Designing a minibinder for a YdhG-like protein

The target, a YdhG-like domain-containing protein from Clostridia: MGAASVPEYVASLNEEQQRHIRAFIGFMNTEFPQLTNKISFSMPMWLVGKKMNEGYVAISAAKNHFSIHFSDEAFLNGLAESLPACKKGKRCINIKYGDEKSLHVVEESISDFLKLYHS

The starting minibinder, 93 residues long: QERELFELLYVAKDSNGNAIFIFKDEDGYFIVVLMDKDKDMMIISGLDEDDLEDLLKNNGIERKDLVEVHVEFDVSEDDLVSVVSELNELFFQ

Co-folded model of the target and the binder:
């Protein structure tokens, strides 16, 4: 059964996953309080506007990594060039649990991602 | 704008009313299109088998919930949202 809220999502994770996911949630909410945080498709999501097609960032936990999802493929391709050791999809990048360097690079890129959605 | 051959493999619906469409691309990676009851959609691409398993688990979907399909579409990845919109009418109307 998919989670209906962000706290429910976090509670469903094992202890290692919870630690990493809570840290990312804390980062996003502290650094980007203007974004709307909600649960969508059983994952925490931050909306730039009112609808997903107006921009989003999301995070999902997997067994061996977590994925950070971006609504713009071109942006993700550029980010992935600075993280060649991370596996990626067209709209997500996979960060192994404990890879603090890669996570830091992704976190620093989020302000640049948001500039794509001026105003 | 780049067209590819996508094979729709599986369709499911979870208890929250989200529709889930699982495709395979030409390179053998999975692409999942998720649609909620308000028709907002998300495309998740570049999934290997472990990634797909984790996604299904996180969405509360078991293999017995998957409806097996085998239909191919020669479209762009961005066009998959239009494909899924039409498929949703066929599978869940």
């Amino acid at each position: 059964m998919g989670a209906a809220s962000v706290p429910e999502y976090v509670a469903s994770l094992n202890e290692e996953q919870q630690r990493h996911i809570r840290a990312f949630i804390g980062f996003m909410n502290t650094e980007f309080p203007q974004l709307t945080n909600k649960i969508s498709f059983s994952m925490p999501m931050w909306l730039v506007g009112k609808k997903m097609n107006e921009g989003y960032v999301a995070i999902s936990a997997a067994k061996n990594h977590f994925s950070i999802h971006f609504s713009d493929e071109a942006f993700l391709n550029g980010l992935a060039e600075s993280l060649p050791a991370c596996k990626k999809g067209k709209r997500c990048i996979n960060i192994k649990y404990g890879d603090e360097k890669s996570l830091h690079v992704v976190e620093e890129s989020i302000s640049d991602f948001l500039k794509l959605y001026h105003s | 704008q780049e067209r590819e051959l996508f094979e729709l493999l599986y369709v499911a619906k979870d208890s929250n009313g989200n529709a889930i469409f699982i495709f395979k691309d030409e390179d053998g990676y999975f692409i999942v299109v998720l649609m909620d009851k308000d028709k907002d959609m998300m495309i998740i691409s570049g999934l290997d088998e472990d990634d797909l398993e984790d996604l299904l688990k996180n969405n509360g979907i078991e293999r017995k919930d998957l409806v097996e399909v085998h239909v191919e579409f020669d479209v762009s990845e961005d066009d998959l949202v239009s494909v899924v919109s039409e498929l949703n009418e066929l599978f869940f109307q």

The site combines a largely nonpolar patch, formed by target F41, M43, M45, M52, Y56 and H69, with a positively charged loop carrying target K90 and R91. In the starting design, binder M42 lies against the patch, while binder N18, L34 and D36 gather around target F41. The binder's first helix meets target residues A61 to K63, and E77 and D78 on its second helix form salt bridges with the charged loop. All structures and binding effects here are computed, and only experiments could confirm them.

Each mutant is built on the running best, initially the starting design, and compared with it. Mutations always refer to the binder.

1. What does N16H+D36L do, placing histidine in a loop and leucine on the third strand? Result: Predicted binding is much weaker. Binder N16 only grazes the target's N-terminus and D36 rests against target F41, but the mutant cannot be placed reliably. Leucine might seem a natural partner for an aromatic ring, yet the pair fares poorly, and neither mutation can be blamed alone.

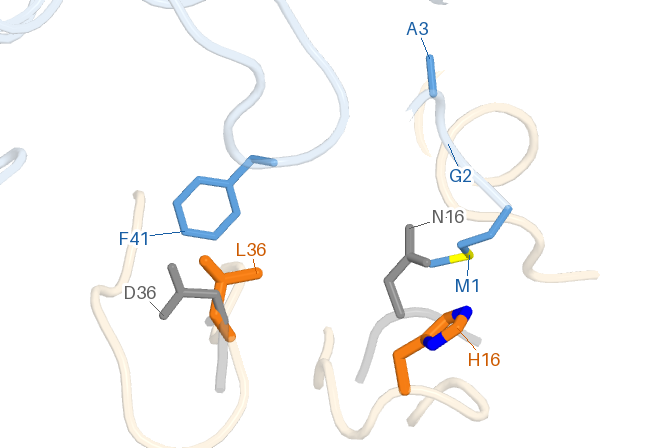
N16H+D36L near target M1, G2, A3 and F41, with old side chains in gray, new ones in orange and target residues in blue. Throughout, dashed lines are the polar contacts of just the one model drawn; the description keeps to bonds found in a majority of the models.

2. How does M42F, an aromatic ring on the fourth strand, suit the nonpolar patch? Result: The mutant ranks far lower. Binder M42 touches target F41, M43, M45, M52, Y56 and H69, whereas phenylalanine yields no dependable complex. Both side chains are hydrophobic, so shape is the likelier issue: methionine can bend to follow a surface that a rigid ring may fit poorly.

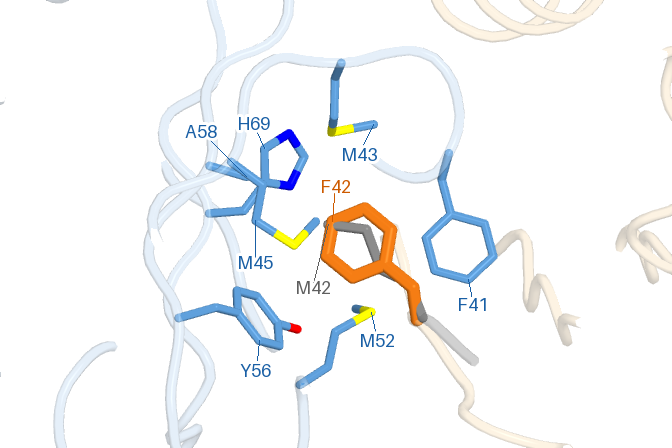
M42F among target F41, M43, M45, M52, Y56 and H69.

3. What follows when D48L+D51S removes negative charges from a loop and the first helix? Result: The pair is expected to hurt greatly. Binder D48 sits at the edge of contact with target K87, as D51 does with target H65 and N94, and the mutant's position is uncertain. The acids may contribute through longer-range attraction, although such light contacts do not explain so large a drop.

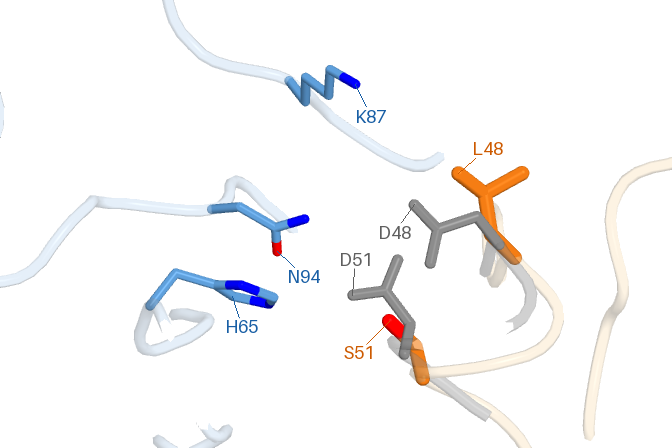
D48L+D51S beside target H65, K87 and N94.

4. How does G46R, giving a loop glycine a long basic side chain, fare? Result: This mutant is predicted to bind much more weakly. Binder G46 just brushes target G89, and with arginine no clear binding arrangement emerges. Crowding, repulsion from target K90 and the loss of glycine's backbone freedom are all plausible causes.

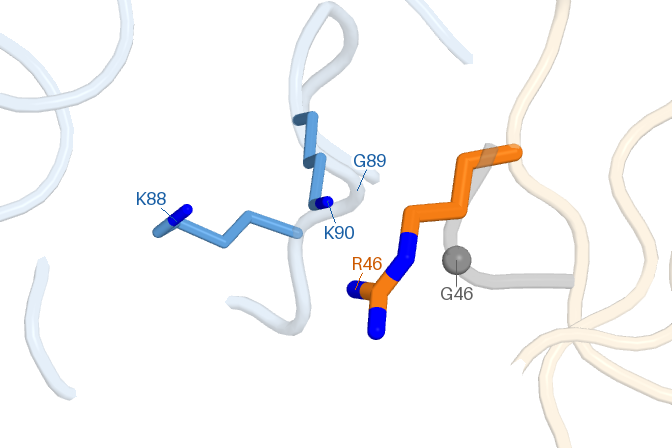
G46R laid onto the earlier design's pose, near target K88, G89 and K90.

5. What if D54E+D78E lengthens an acid on each helix? Result: Predicted binding is far weaker. Binder D54 lies against target A62 and hydrogen-bonds to the backbone of target K63, while binder D78 forms a salt bridge with target R91. The mutant has no trustworthy placement. Since charge is preserved, geometry probably matters at one or both positions.

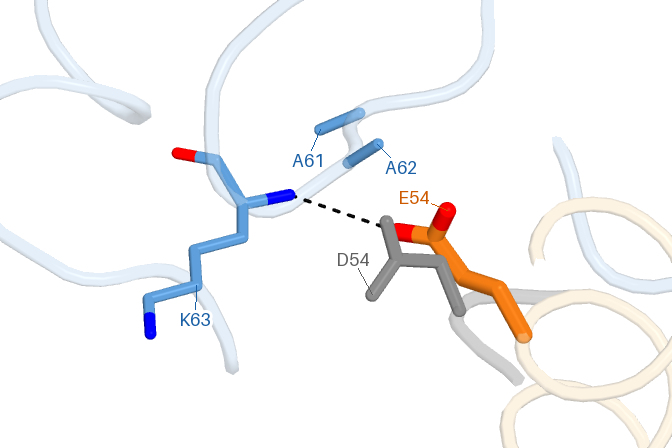
D54E next to target A61, A62 and K63.

6. What does the same lengthening do in a loop, with D48E? Result: It ranks lower. Binder D48 has only a glancing contact with target K87, and the glutamate version cannot be docked with confidence. Keeping the charge is apparently not enough, though the contacts do not show why.

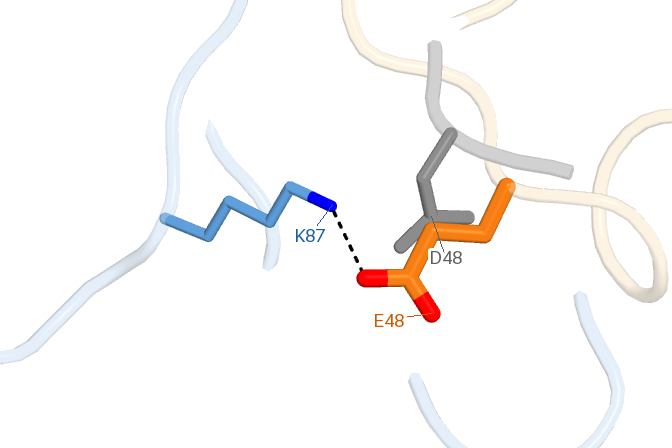
D48E beside target K87.

7. What comes of D36F, which offers target F41 an aromatic neighbor? Result: The mutant is expected to be a much weaker binder. Binder D36 leans on that ring, but the replacement leaves the complex poorly defined. This single mutation suggests that position 36 does not welcome hydrophobic bulk, which could also account for mutant 1.

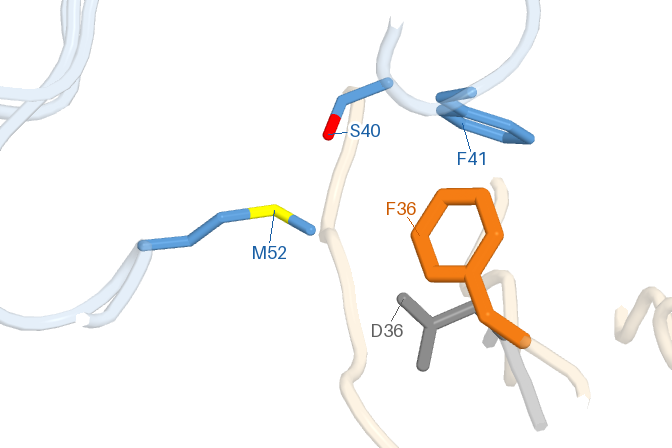
D36F near target S40, F41 and M52.

8. How does N59M, exchanging an amide for a nonpolar chain on the first helix, affect the design? Result: Predicted binding is much stronger, and this becomes the running best. Both side chains only skim target G2, F41 and S42, and binder M42 even loses its contact with target M52, so the contacts do not explain the gain. Methionine favors helices more than asparagine does and may steady this part of the binder.

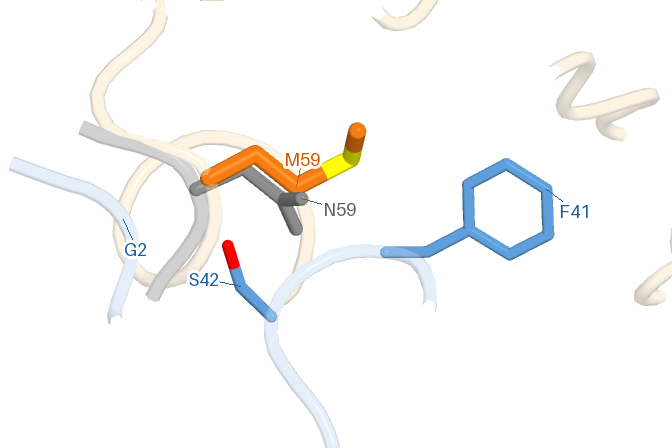
N59M near target G2, F41 and S42.

9. What happens with L34I+M42G, which reshapes one strand side chain and removes another? Result: It ranks far lower. In the running best, binder L34 touches target F41, and binder M42 spans target F41, M43, M45, Y56 and H69. No reliable complex is found for the mutant. Glycine probably leaves a gap over the patch, although isoleucine may share the blame.

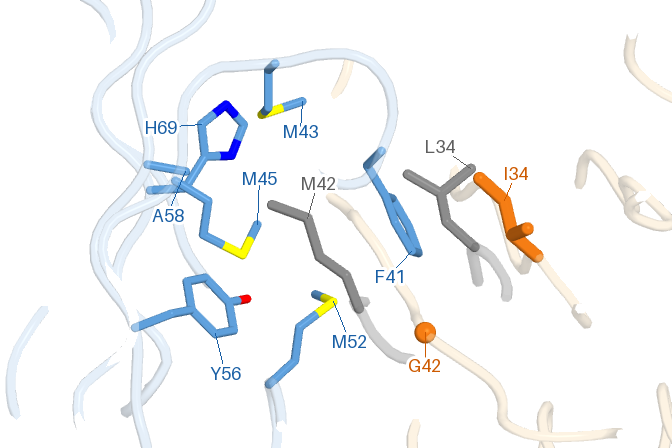
L34I+M42G facing target F41, M43, M45, Y56 and H69.

10. What is the effect of D36R+M59V, a charge reversal together with a short, branched helix residue? Result: The combination is expected to hurt badly. Binder R36 keeps the contact with target F41 and adds a hydrogen bond to target S40, while binder V59 only grazes target S42. However, binder N18 leaves target F41, and binder D40 loses target K51 and its hydrogen bond to the target M52 backbone. The new bond may not repay these losses, and valine may also weaken the helix.

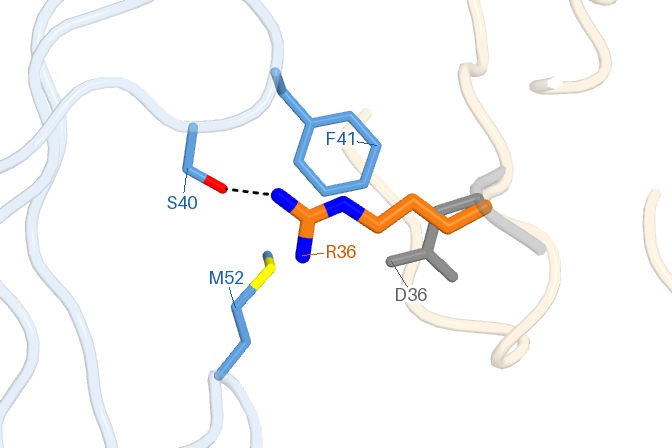
D36R near target S40, F41 and M52, with the old binder laid onto the new pose.

11. Where does N18D+M35Q+S45D+D54S, spread over two strands, a loop and the first helix, land? Result: It ranks higher, and all four mutations are carried forward. Binder D45 keeps serine's hydrogen bond to the target K90 backbone and now nestles against target G89 and K90, where a negative charge plausibly suits the basic loop. Binder S54 stays on target A62 and restores the starting design's bond to the target K63 backbone. Binder D18 still rests on target F41, and binder Q35 remains marginal. Elsewhere, binder M42 regains target M52, binder D40 loses contacts with target K51 and M52, and binder D51 loses a salt bridge to target K87. No single mutation can take the credit.

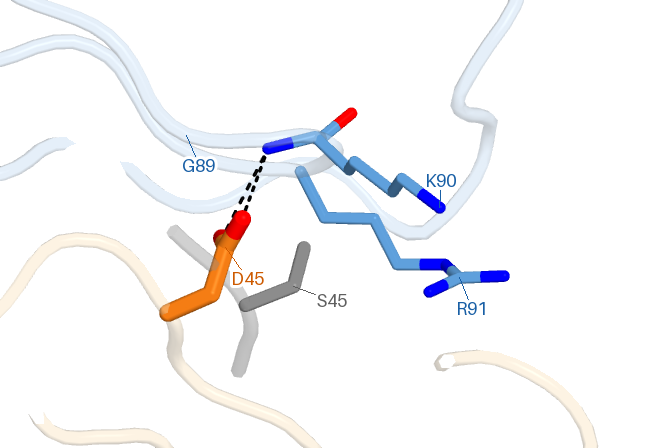
S45D beside target G89, K90 and R91.

12. What does S15F+D36S bring, with a larger loop residue and a smaller strand residue? Result: Predicted binding is about the same, so the running best stays. Binder F15 makes fuller contact with target M1 than serine does, and binder S36 still touches target F41. Unless the two effects cancel, position 36 seems able to do without its charge when it stays small and polar.

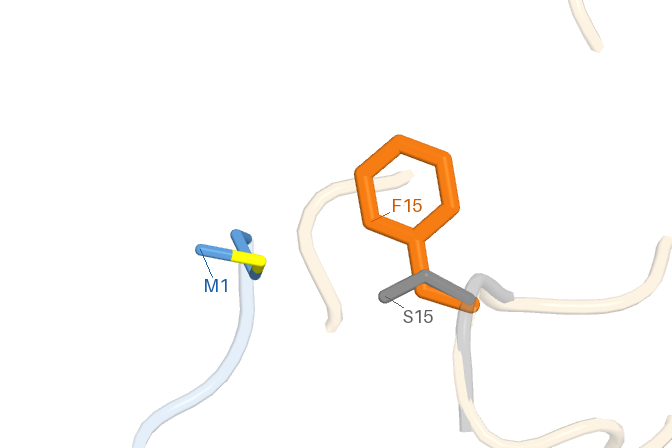
S15F next to target M1.

13. How does L34D, an acid in place of leucine on the third strand, compare? Result: The mutant is predicted to bind far more weakly. Binder L34 presses against target F41, and with aspartate the binder has no well-defined position. A likely reason is the cost of taking a charge out of water while also giving up nonpolar contact.

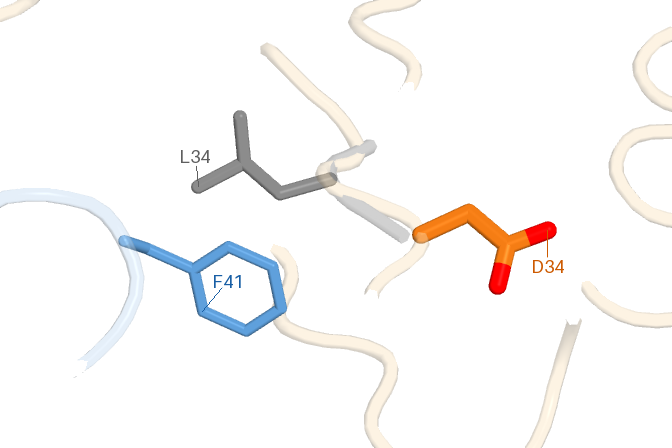
L34D laid onto the earlier design's pose, beside target F41.

14. What about L34M+N58Q, which extends one nonpolar and one polar side chain? Result: The pair is expected to help and joins the running best. Binder N58 makes only faint contacts at this stage, whereas Q58 lies against target Y9 and hydrogen-bonds to both that tyrosine and the target A61 backbone. Binder M34 keeps the contact with target F41, binder M42 gains target M45, and binder M59 settles onto target S42. Glutamine's extra reach is an appealing explanation, but its effect is not separated from that of L34M.

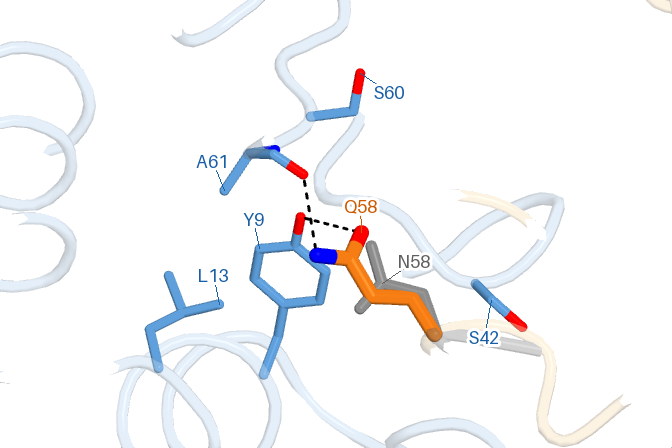
N58Q among target Y9, L13, S42, S60 and A61.

15. How does A19L+M42F, enlarging two strand residues, behave in this newer design? Result: It ranks much lower. Binder position 19 has no lasting target contact before or after. Binder F42 touches the same residues as methionine plus target Y56, but binder D18 loses target F41 and binder D51 loses its hydrogen bond to target H69's neighbor on the strand, H65. Together with mutant 2, this suggests that the ring disturbs the wider fit, though A19L may contribute.

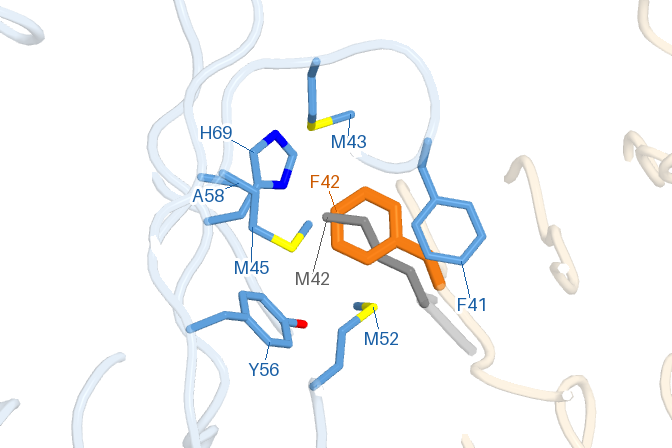
M42F against target F41, M43, M45, M52, Y56 and H69.

16. What results from S15T+Q35N+D40L+E77D, three conservative swaps and an acid turned nonpolar? Result: This is expected to be a far weaker binder. Binder D40 forms a salt bridge with target K51 and a hydrogen bond to the target M52 backbone; leucine can make neither and lies on target F41 and M45 instead. Binder V33 and N35 replace M34 and D36 against target F41, hinting at a shifted interface, and binder T15 has no stable contact. Binder D77 and E4 gain salt bridges to target K90, but D77 also sits near the like charge of target E73. The individual costs cannot be separated.

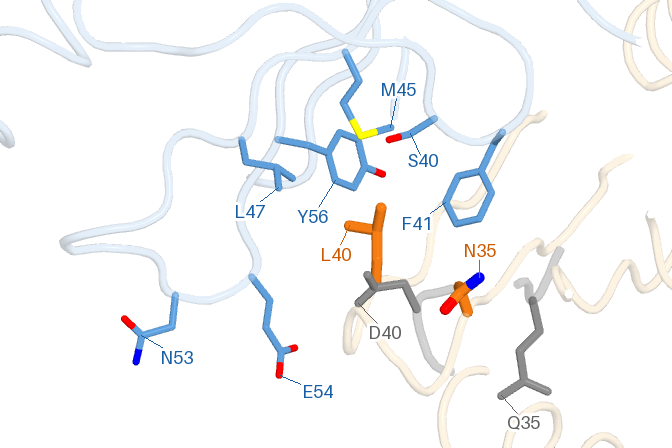
Q35N and D40L near target S40, F41, M45 and Y56.

17. What does M41Q, a polar substitution on the fourth strand, do? Result: The ranking is essentially unchanged, and the mutation is not kept. Either side chain hardly reaches target F41 and M52, which probably explains the tolerance. Binder M59 loses its contact with target S42 at no evident cost.

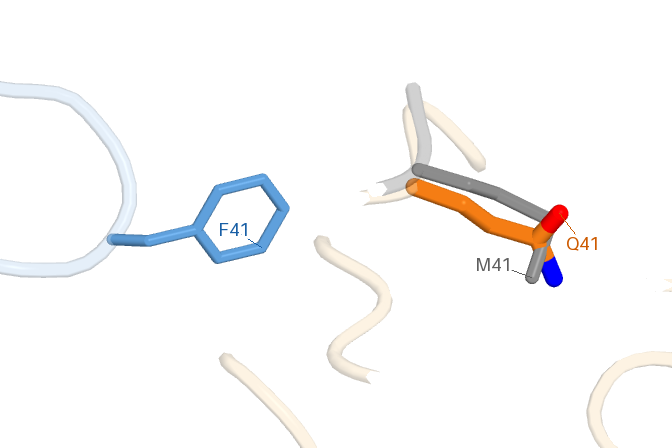
M41Q near target F41.

18. What is the effect of Y29F, which removes a hydroxyl on the third strand? Result: Predicted binding stays about level, and the running best is retained. Neither residue maintains contact with the target, so the hydroxyl appears to matter little to the interface.

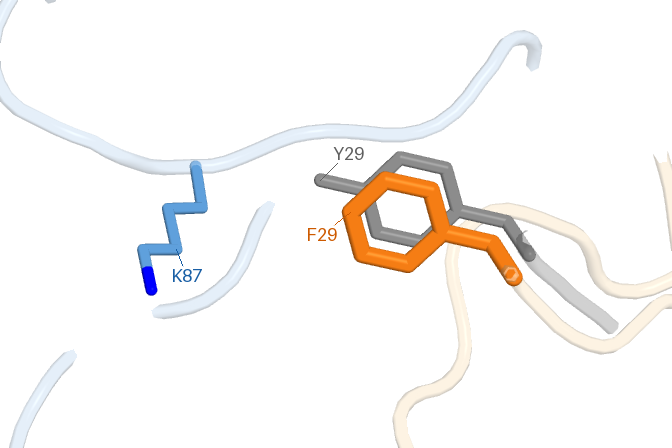
Y29F with target K87.

19. How does Q35E+I44V, adding a charge to one strand and trimming a side chain on the next, fare? Result: Predicted binding is much weaker. Binder V44 still touches target H69, and binder E35 makes fuller contact with target F41, joined by binder V33. However, binder D18, M34 and D36 all lose that ring. New polar contacts from binder D25 and D27 to target K90 and K87, respectively, suggest that the binder has shifted, though either mutation could be responsible.

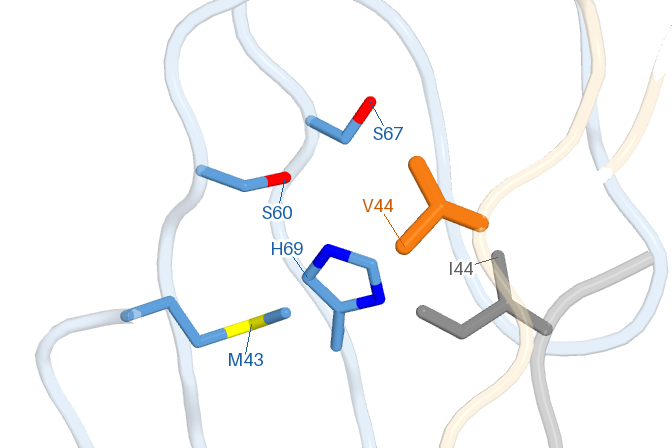
I44V near target M43, S60, S67 and H69.

The overall best is mutant 14, which carries N18D+L34M+M35Q+S45D+D54S+N58Q+N59M. It ranks far higher than the starting design, and its interface is predicted with confidence.

Its sequence: QERELFELLYVAKDSNGDAIFIFKDEDGYFIVVMQDKDKDMMIIDGLDEDDLESLLKQMGIERKDLVEVHVEFDVSEDDLVSVVSELNELFFQ

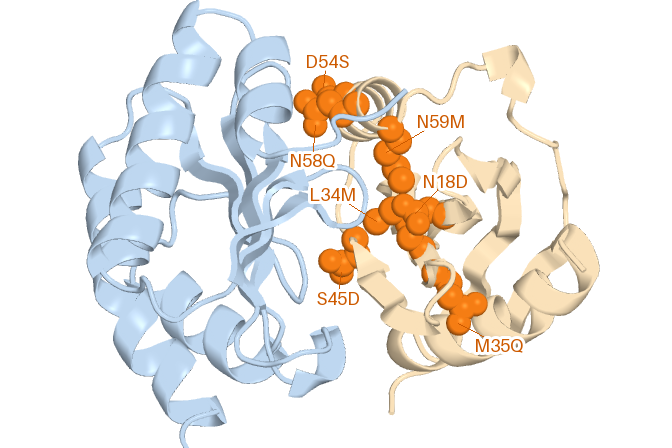
The final complex, with the target in pale blue, the binder in pale orange and side chains that differ from the start as orange spheres.

At the center of this site, the predictions favor flexible nonpolar side chains: methionine at binder position 42 to cover the patch, and leucine or methionine at 34 against target F41. Small polar residues at binder positions 18 and 36 complete the group around that ring, while binder I44 rests on target H69. On the first helix, methionine at 59 is the one improvement traced to a single mutation, and binder S54 and Q58, each favored as part of a combination, supply hydrogen bonds to target Y9 and the backbone of target A61 and K63.

Around the edge, the favored design keeps acids at binder D40 for target K51, at D51 for target H65, and at D45, E77 and D78 for the loop bearing target K90 and R91. The predictions argue against phenylalanine at binder position 42, bulk at 36, aspartate at 34, arginine at 46 and glutamate at 48. Combinations that strip the side chain from 42 or pull 18, 34 and 36 away from target F41 also rank poorly, even when new contacts appear elsewhere.